Designing a minibinder against a putative transcriptional regulatory protein

The target is a putative transcriptional regulatory protein from Gammaproteobacteria.

Target sequence: MTQYYFNGCIINQEIIFNANMNELRPLAGDGECISLNAPTARCLLLLLQNCGKVISRDEFLAAVWETRGVVVSQNTFYQNISLLRKSLVKAGLSEDIIITVRQKGFSVAPNTLVISSL

Starting binder sequence: DEFVKRIRKALESPIRIARKKGEKYAPFEIQTPDGKKFLIVNPLPDPGESPEEITEKAIKSLLLFIKILEKEQ

Folding the sequences together gives this model.
Amino acid sequence: MTQYYFNGCIINQEIIFNANMNELRPLAGDGECISLNAPTARCLLLLLQNCGKVISRDEFLAAVWETRGVVVSQNTFYQNISLLRKSLVKAGLSEDIIITVRQKGFSVAPNTLVISSL
Amino acid sequence: DEFVKRIRKALESPIRIARKKGEKYAPFEIQTPDGKKFLIVNPLPDPGESPEEITEKAIKSLLLFIKILEKEQ
Repeated sequence: MTQYYFNGCIINQEIIFNANMNELRPLAGDGECISLNAPTARCLLLLLQNCGKVISRDEFLAAVWETRGVVVSQNTFYQNISLLRKSLVKAGLSEDIIITVRQKGFSVAPNTLVISSL
Repeated sequence: DEFVKRIRKALESPIRIARKKGEKYAPFEIQTPDGKKFLIVNPLPDPGESPEEITEKAIKSLLLFIKILEKEQ
């Protein structure tokens, strides 16, 4: 379980994630300010807290939902990942930073620069 | 700038250690002179990209983020 609390993150010099407000914000250009629902924001946070690691579906289900006493389907998890990818693009991210690792889970792309405010 | 020199020197060792071990980056914590704390995760270099180039990108991003946060206060 990751123990860092981030106030926010700048990702690839393109967008800022505000972890307190569950918002994505563009640094410049045509991006939109996007409000993430709580589970989607928690998925992003889990990924950012574990850069360099592959996070399995079961790890997401446990960390994002089960810690709050909620059991959801695999379909709900995949819908949250899909929504997260779309939200990142809308906010101004030029490349997909969420890599699917076949039969293992998801990770942040290894060339992604993440700086977090603690 | 002494802060920038300190960051550059501090990032060199974690990047070289990760490359030597064949492991992903470990997060690196830095504190600004005014006491604010940041966590830096340097990306794995692309082929042909030097540790120095990655370090400079990280420094640039950190300084940009600090400037943005200062304006919001």

Every structure and effect described here is a computed prediction, not a measurement.

Q: The binder's Leu39 lies against the target's Tyr4, Phe6 and Leu118. On its second helix, Ser61 hydrogen-bonds to target Gln13, Leu69 grazes target Ser117, and Glu72 forms a salt bridge with target Arg25. What do L39A, S61I, L69F and E72W do?

A: Predicted affinity is much lower, and the binder cannot be placed reliably. Trimming a hydrophobic contact while removing two polar ones may be responsible.

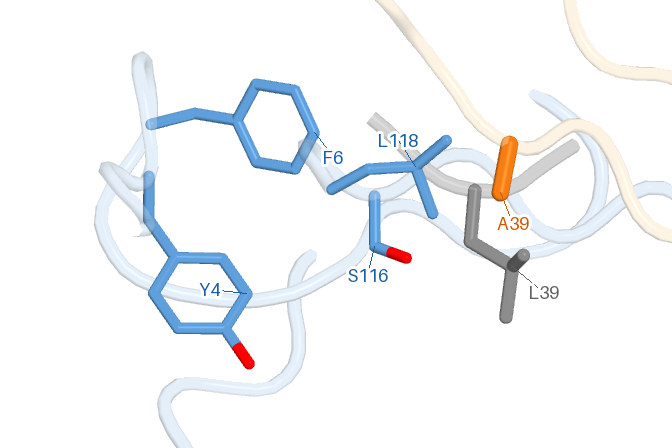
L39A beside target Tyr4, Phe6 and Leu118, with the old side chain gray, the new one orange and target residues blue. Here and below, any dashes link polar atoms that lie close in one sampled model; the text follows the consensus of the predictions, so the two can differ.

Q: In the starting binder, Phe38 touches target Ile115 and Ser117, Pro43 meets target Asn111 through Leu113, Lys57 brushes target Gln13, and Glu72 pairs with target Arg25. How do F38W, P43F, K57R and E72K fare?

A: The variant is predicted to bind much more weakly, with no dependable pose. Lysine facing the target's arginine could add charge repulsion, though no substitution is isolated here.

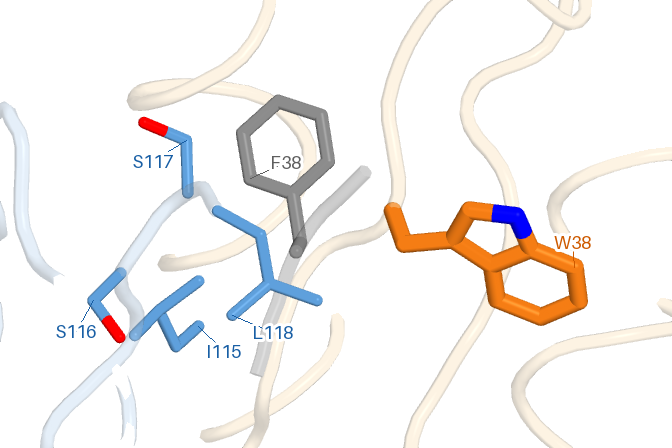
F38W beside target Ile115 through Leu118.

Q: The binder's Leu39 meets target Tyr4 and Phe6, its Ile40 rests on target Ile115, and its Ala58 just reaches target Leu113 and Ile115. What if all three grow, through L39F, I40W and A58I?

A: The modelled interaction gets far weaker and its geometry is uncertain. The added bulk may crowd the binder's second strand, which pairs with a target strand.

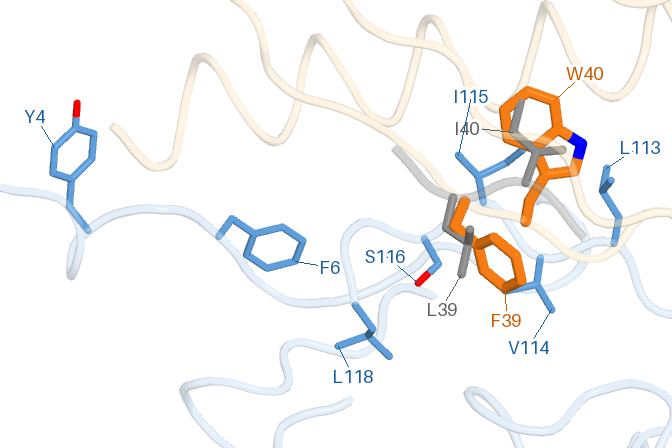
L39F and I40W near target Tyr4, Phe6 and Ile115.

Q: Asp46, in a binder loop, makes marginal contact with target Asn111. What follows from D46N?

A: This is predicted to strengthen binding and becomes the running best. Asn46 hydrogen-bonds to Asn111, plausibly because an amide can donate a hydrogen bond where a carboxylate only accepts. Binder Tyr25 and Lys57 also settle against target Pro110 and Gln13, respectively, while binder Lys24 eases away from target Gly52.

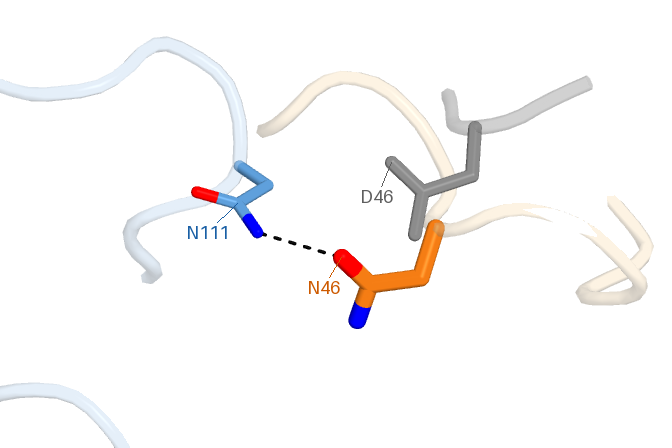
D46N beside target Asn111.

Q: Binder Lys37 and Leu44 make backbone hydrogen bonds to target Leu118 and Pro110, respectively. Binder Pro43 touches target Asn111 and Leu113, and binder Lys60 skims target Gln13. What about K37W, P43I, L44V and K60Y?

A: They are predicted to diminish binding greatly, leaving no trustworthy arrangement. Changing both ends of the paired segment may disturb its alignment.

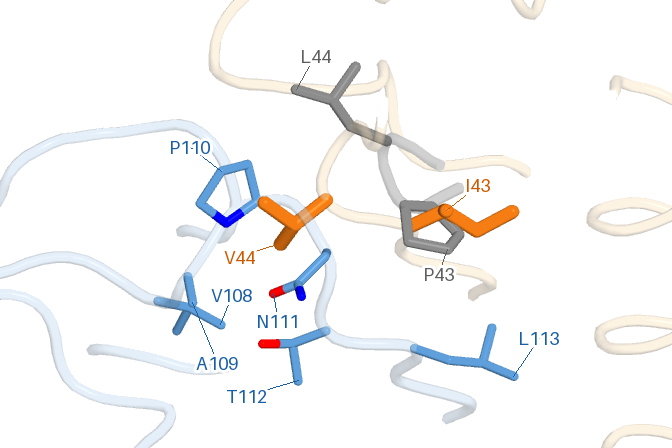
L44V and P43I, laid onto the earlier design's pose, near target Pro110, Asn111 and Leu113.

Q: Binder Lys37 packs against target Leu118 as well as bonding to its backbone. What does K37S do alone?

A: Predicted affinity is much lower. Ser37 keeps both interactions, so the local contacts do not explain the drop. Elsewhere, binder Leu39 loses target Tyr4 and binder Lys57 loses target Gln13, which hints at an indirect effect.

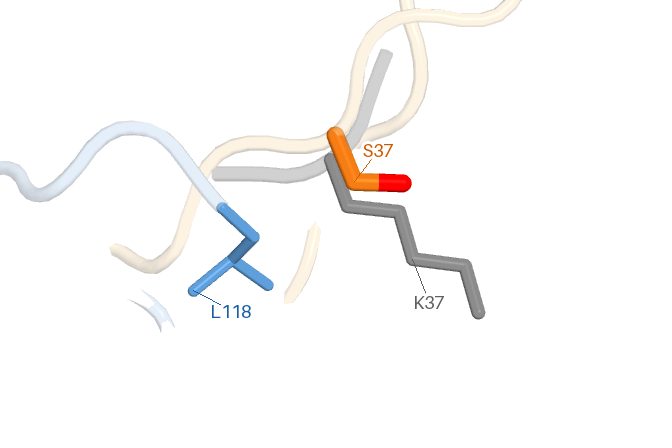
K37S beside target Leu118.

Q: Binder Lys37, Asn46 and Ile68 contact target Leu118, Asn111 and Ile16, respectively, and binder Lys60 is just within reach of target Gln13. How do K37W, N46R, K60E and I68V compare with the running best?

A: The design is predicted to bind more weakly, and its pose shifts. Arg46 gains a salt bridge with target Glu95, Glu60 hydrogen-bonds to Gln13, and Val68 adds target Leu27. Trp37, however, loses the backbone bond to Leu118, which may outweigh those gains.

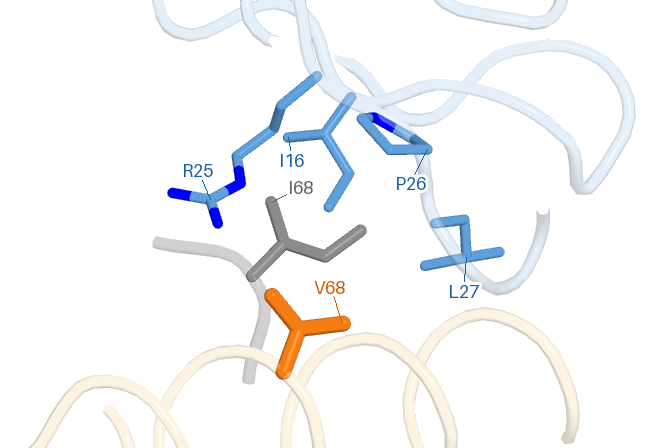
I68V near target Ile16 and Leu27, with the old binder laid onto the new pose.

Q: Binder Phe65 sits among target Gly8, Cys9, Ile10, Ile16 and Ile115 through Ser117. What is the effect of F65Y?

A: Predicted affinity is about the same, and the substitution is not kept. Tyr65 retains most of the packing and hydrogen-bonds to the backbone of Gly8 and Cys9. Those bonds may only repay the cost of taking its hydroxyl out of water.

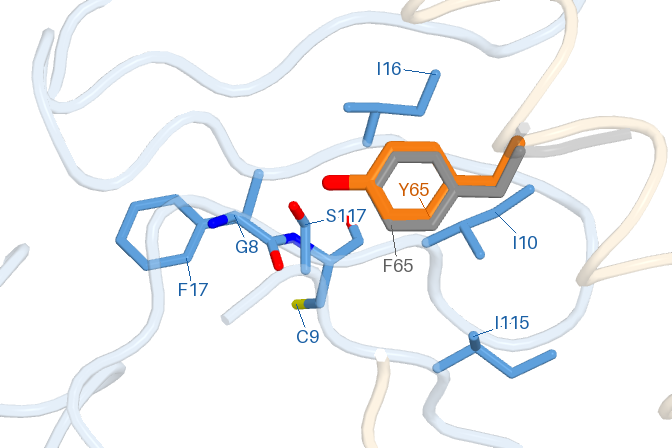
F65Y among target Gly8, Cys9, Ile10 and Ile115.

Q: Binder Val41 packs against target Cys51 and Val114, binder Ala58 grazes target Leu113, and binder Phe65 covers the target's isoleucine patch. What comes of V41A, A58P and F65R?

A: The modelled interaction gets much weaker. Ala41 keeps a backbone bond to Val114 but packs less, Pro58 meets Leu113, and Arg65 hydrogen-bonds to target Ser117 while losing target Cys9 and Ile16. A charge on a hydrophobic patch and a proline within a helix are both likely liabilities.

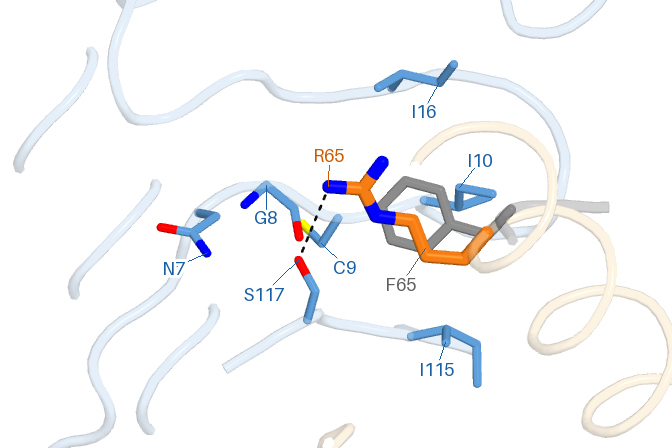
F65R among target Gly8, Ile10, Ile115 and Ser117.

Q: Binder Phe38 and Phe65 both touch target Ile115 and Ser117, binder Leu44 lies on target Pro110, and binder Leu64 brushes target Ile10 and Leu27. What happens with F38L, L44R, L64Y and F65L?

A: They are predicted to weaken binding sharply, and no clear docking emerges. Removing two aromatic rings from the same stretch of target is one plausible cause.

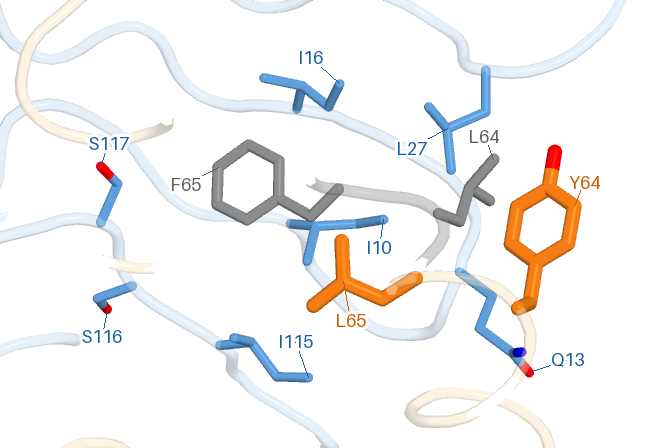
F65L and L64Y, laid onto the earlier design's pose, near target Ile10, Leu27 and Ile115.

Q: Binder Phe38, Val41 and Leu44 rest on target Ile115, Val114 and Pro110, respectively, while binder Leu64 hardly reaches target Ile10 and Leu27. How do F38Y, V41A, L44G and L64F fare?

A: Predicted affinity is lower. Phe64 now packs against Ile10 and Leu27, but Tyr38 loses Ile115, Ala41 packs less, and the backbone bond of Gly44 moves to target Asn111. Better helix contact apparently cannot offset thinner packing along the strand and loop.

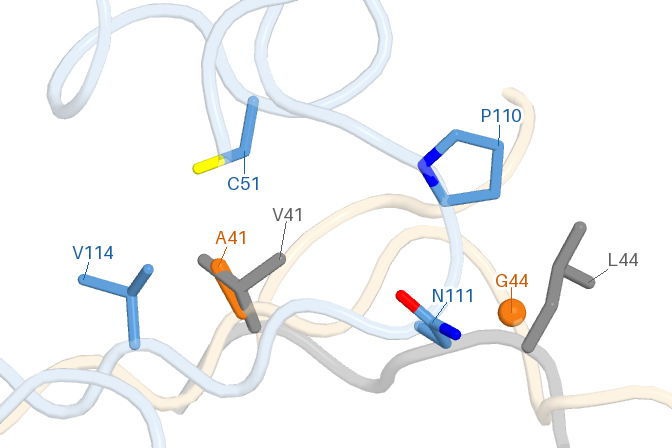
V41A and L44G near target Cys51, Pro110, Asn111 and Val114.

Q: Binder Tyr25 packs against target Pro110 and hydrogen-bonds to its backbone, binder Asn46 bonds to target Asn111, and binder Leu69 skims target Ser117. What do Y25H, N46T and L69W bring?

A: The variant is predicted to bind more weakly. Thr46 keeps the hydrogen bond, and Trp69 spreads over target Asn7, Gly8, Ile16, Asn18 and Ser117. Yet His25 makes no lasting contact and binder Phe38 loses target Ile115, losses that may matter more.

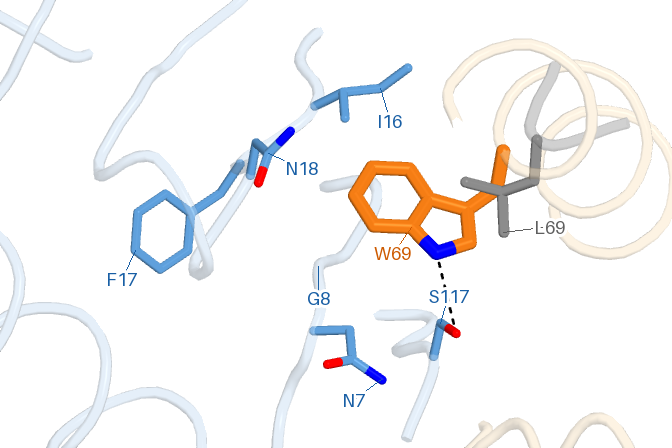
L69W among target Asn7, Gly8, Ile16, Asn18 and Ser117.

Q: Pro43, in the loop after the binder's second strand, touches target Asn111 and Leu113. What does P43F do alone?

A: It is predicted to diminish binding. Phe43 reaches target Cys51, Gly52, Val108, Pro110 and Asn111, but binder Tyr25 stops packing against Pro110 and binder Leu39 loses target Phe6. The ring may displace useful contacts, or the loop may need proline's rigidity.

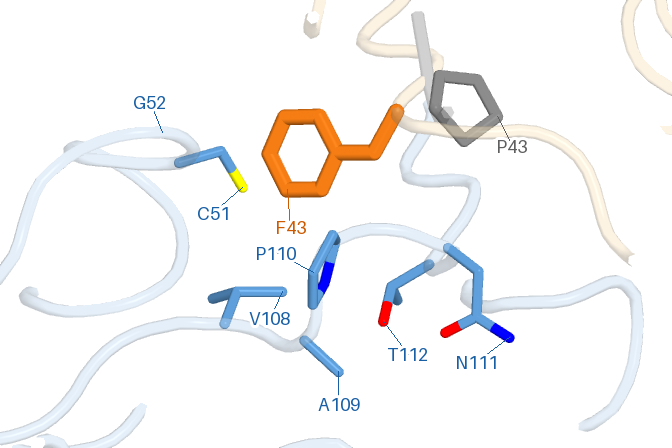
P43F among target Cys51, Gly52, Val108 and Pro110.

Q: Binder Tyr25 meets target Pro110, binder Leu39 meets target Tyr4 and Phe6, and binder Phe65 and, faintly, Leu69 meet target Ser117. What results from Y25F, L39S, F65W and L69Q?

A: Predicted affinity is far lower. Trp65 stays packed and bonds to the backbone of target Ile115, and Gln69 bonds to Ser117. Phe25 loses steady contact, though, and Ser39 gives up both aromatic partners, probably costing more than the new bonds supply.

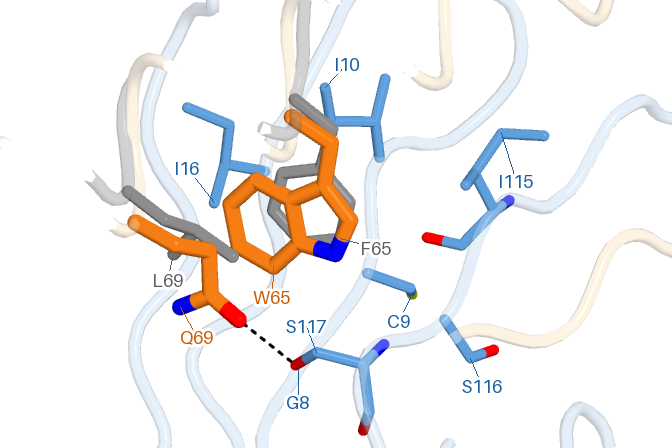
F65W and L69Q near target Ile10, Ile115 and Ser117.

Q: On the binder's second helix, Ser61 hydrogen-bonds to target Gln13, while its neighbours Phe65 and Ile68 share target Ile16. What about S61A, F65H and I68F?

A: The modelled interaction gets much weaker, and the binder's position is unresolved. Alanine cannot make the side-chain hydrogen bond, and histidine may be too polar for the isoleucine patch.

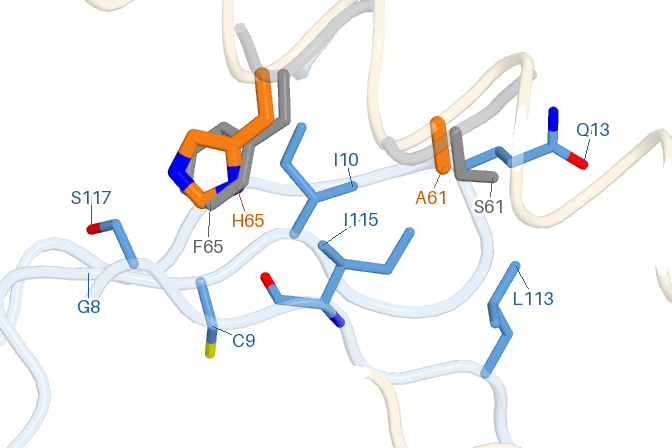
F65H and S61A near target Ile10, Gln13 and Ile115.

Q: Binder Lys24 and Lys60 lightly touch target Gly52 and Gln13, respectively, and binder Phe38 lies on target Ile115 and Ser117. How do K24F, F38M and K60H perform?

A: Together they are predicted to weaken binding. Phe24 covers target Gly52 and Val108 through Pro110, and His60 bonds to Gln13, but Met38 scarcely meets the target strand. Peripheral gains seem a poor trade for that central ring.

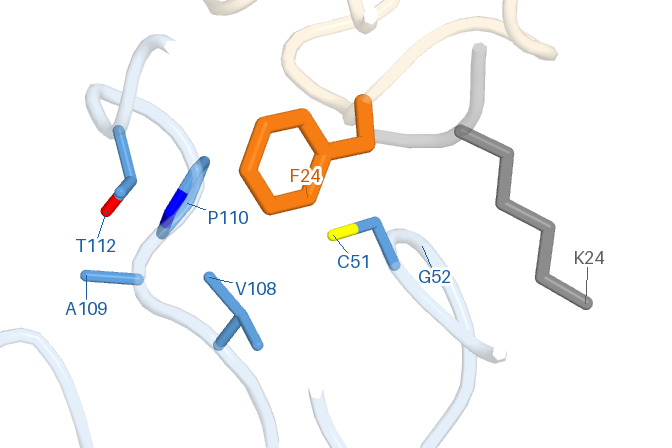
K24F near target Gly52, Val108, Ala109 and Pro110.

Q: Pro14, in the binder's first helix, has no regular target partner. Binder Lys37 holds target Leu118, binder Ser61 bonds to target Gln13, and binder Phe65 covers the isoleucine patch. What follows from P14A, K37R, S61T and F65Y?

A: This design is predicted to bind more tightly and becomes the running best. Thr61 keeps the Gln13 bond and adds packing against target Ile10, Leu113 and Ile115, as suits its extra methyl group. Arg37 preserves the Leu118 contacts, Tyr65 bonds to the backbone of target Gly8 and Cys9, and Ala14 stays off the interface. F65Y alone is neutral, so Thr61 is an appealing explanation, but it is not isolated.

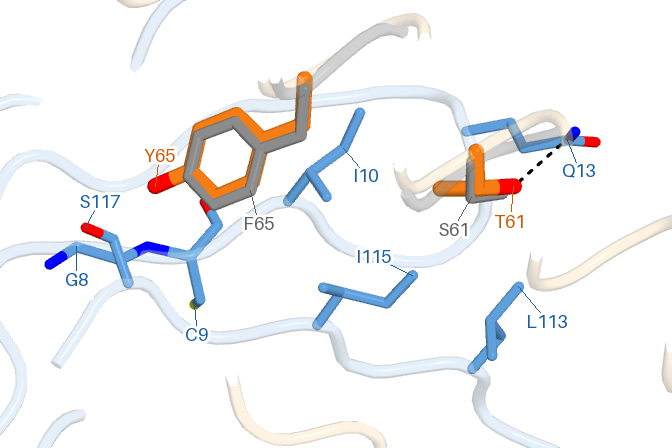
F65Y and S61T among target Gly8, Cys9, Ile10, Gln13 and Ile115.

Q: Binder Tyr25 now rests on target Cys51, while binder Lys21 and Gly48 make no sustained target contact. What do K21R, Y25I and G48D do?

A: They are predicted to boost binding, and all three are carried forward. None of the new residues touches the target consistently, so direct contacts do not explain the gain. Binder Pro43 reaches target Gly52, and binder Leu44 and Asn46 form backbone hydrogen bonds with target Asn111, suggesting a better-seated loop.

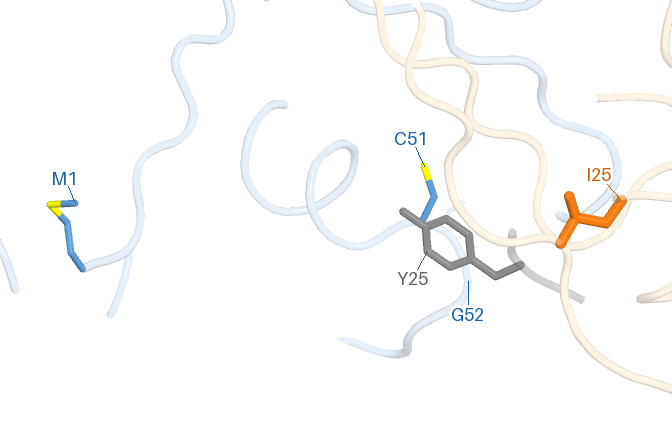
Y25I with target Met1, Cys51 and Gly52.

Q: Binder Val41 touches target Cys51 and pairs with the backbone of target Val114. What is the effect of V41T?

A: Predicted affinity is essentially unchanged, so valine stays. Thr41 keeps the backbone bond but loses Cys51, and nearby contacts rearrange. Threonine's similar branched shape may be enough to maintain the strand.

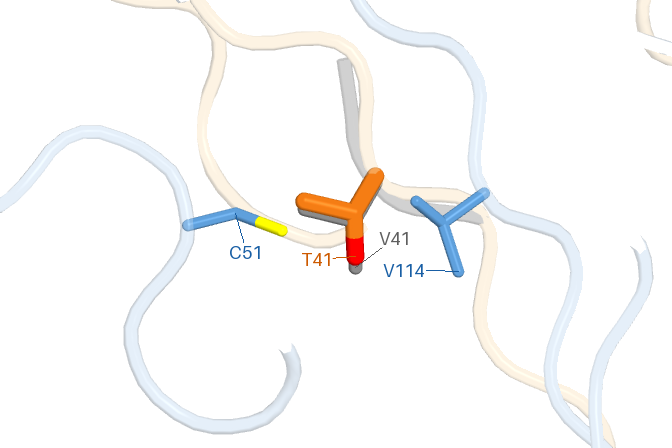
V41T beside target Cys51 and Val114.

The best design overall carries P14A, K21R, Y25I, K37R, D46N, G48D, S61T and F65Y. It is predicted to bind much more tightly than the starting binder, with a confidently modelled interface.

Final sequence: DEFVKRIRKALESAIRIARKRGEKIAPFEIQTPDGKRFLIVNPLPNPDESPEEITEKAIKTLLLYIKILEKEQ

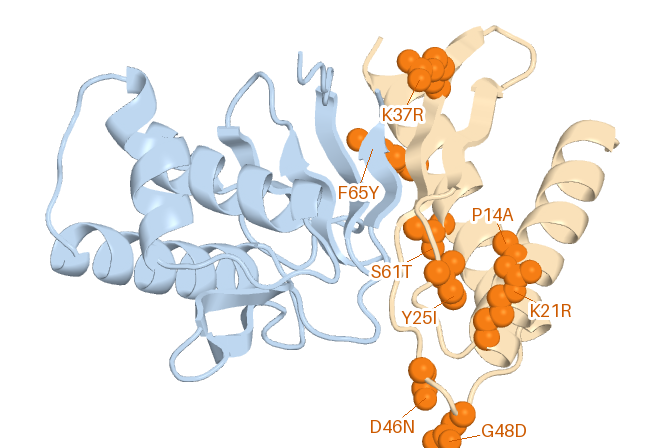
The final complex, with the target pale blue, the binder pale orange and side chains that differ from the start as orange spheres.

The predictions favor a binder strand whose positions 37, 39 and 41 pair with the backbone of target Leu118, Ser116 and Val114. Along that strand they favor lysine or arginine at 37, phenylalanine at 38, leucine at 39, isoleucine at 40 and a small branched residue at 41, followed by a loop with Pro43 and an Asn46 that bonds to target Asn111. On the binder's second helix, the preferred pattern is threonine at 61 beside target Gln13, phenylalanine or tyrosine at 65 on target Ile10, Ile16 and Ile115, and glutamate at 72 opposite target Arg25.

The clearest things to avoid in the binder are serine at 37 and phenylalanine at 43, each predicted to weaken binding alone. Replacing Phe38 or Leu39, or putting other residues at 65, also looks unfavorable, though only combined substitutions support this. Large new side chains often add contacts without raising predicted affinity, so the predictions favor preserving the strand pairing and central packing first.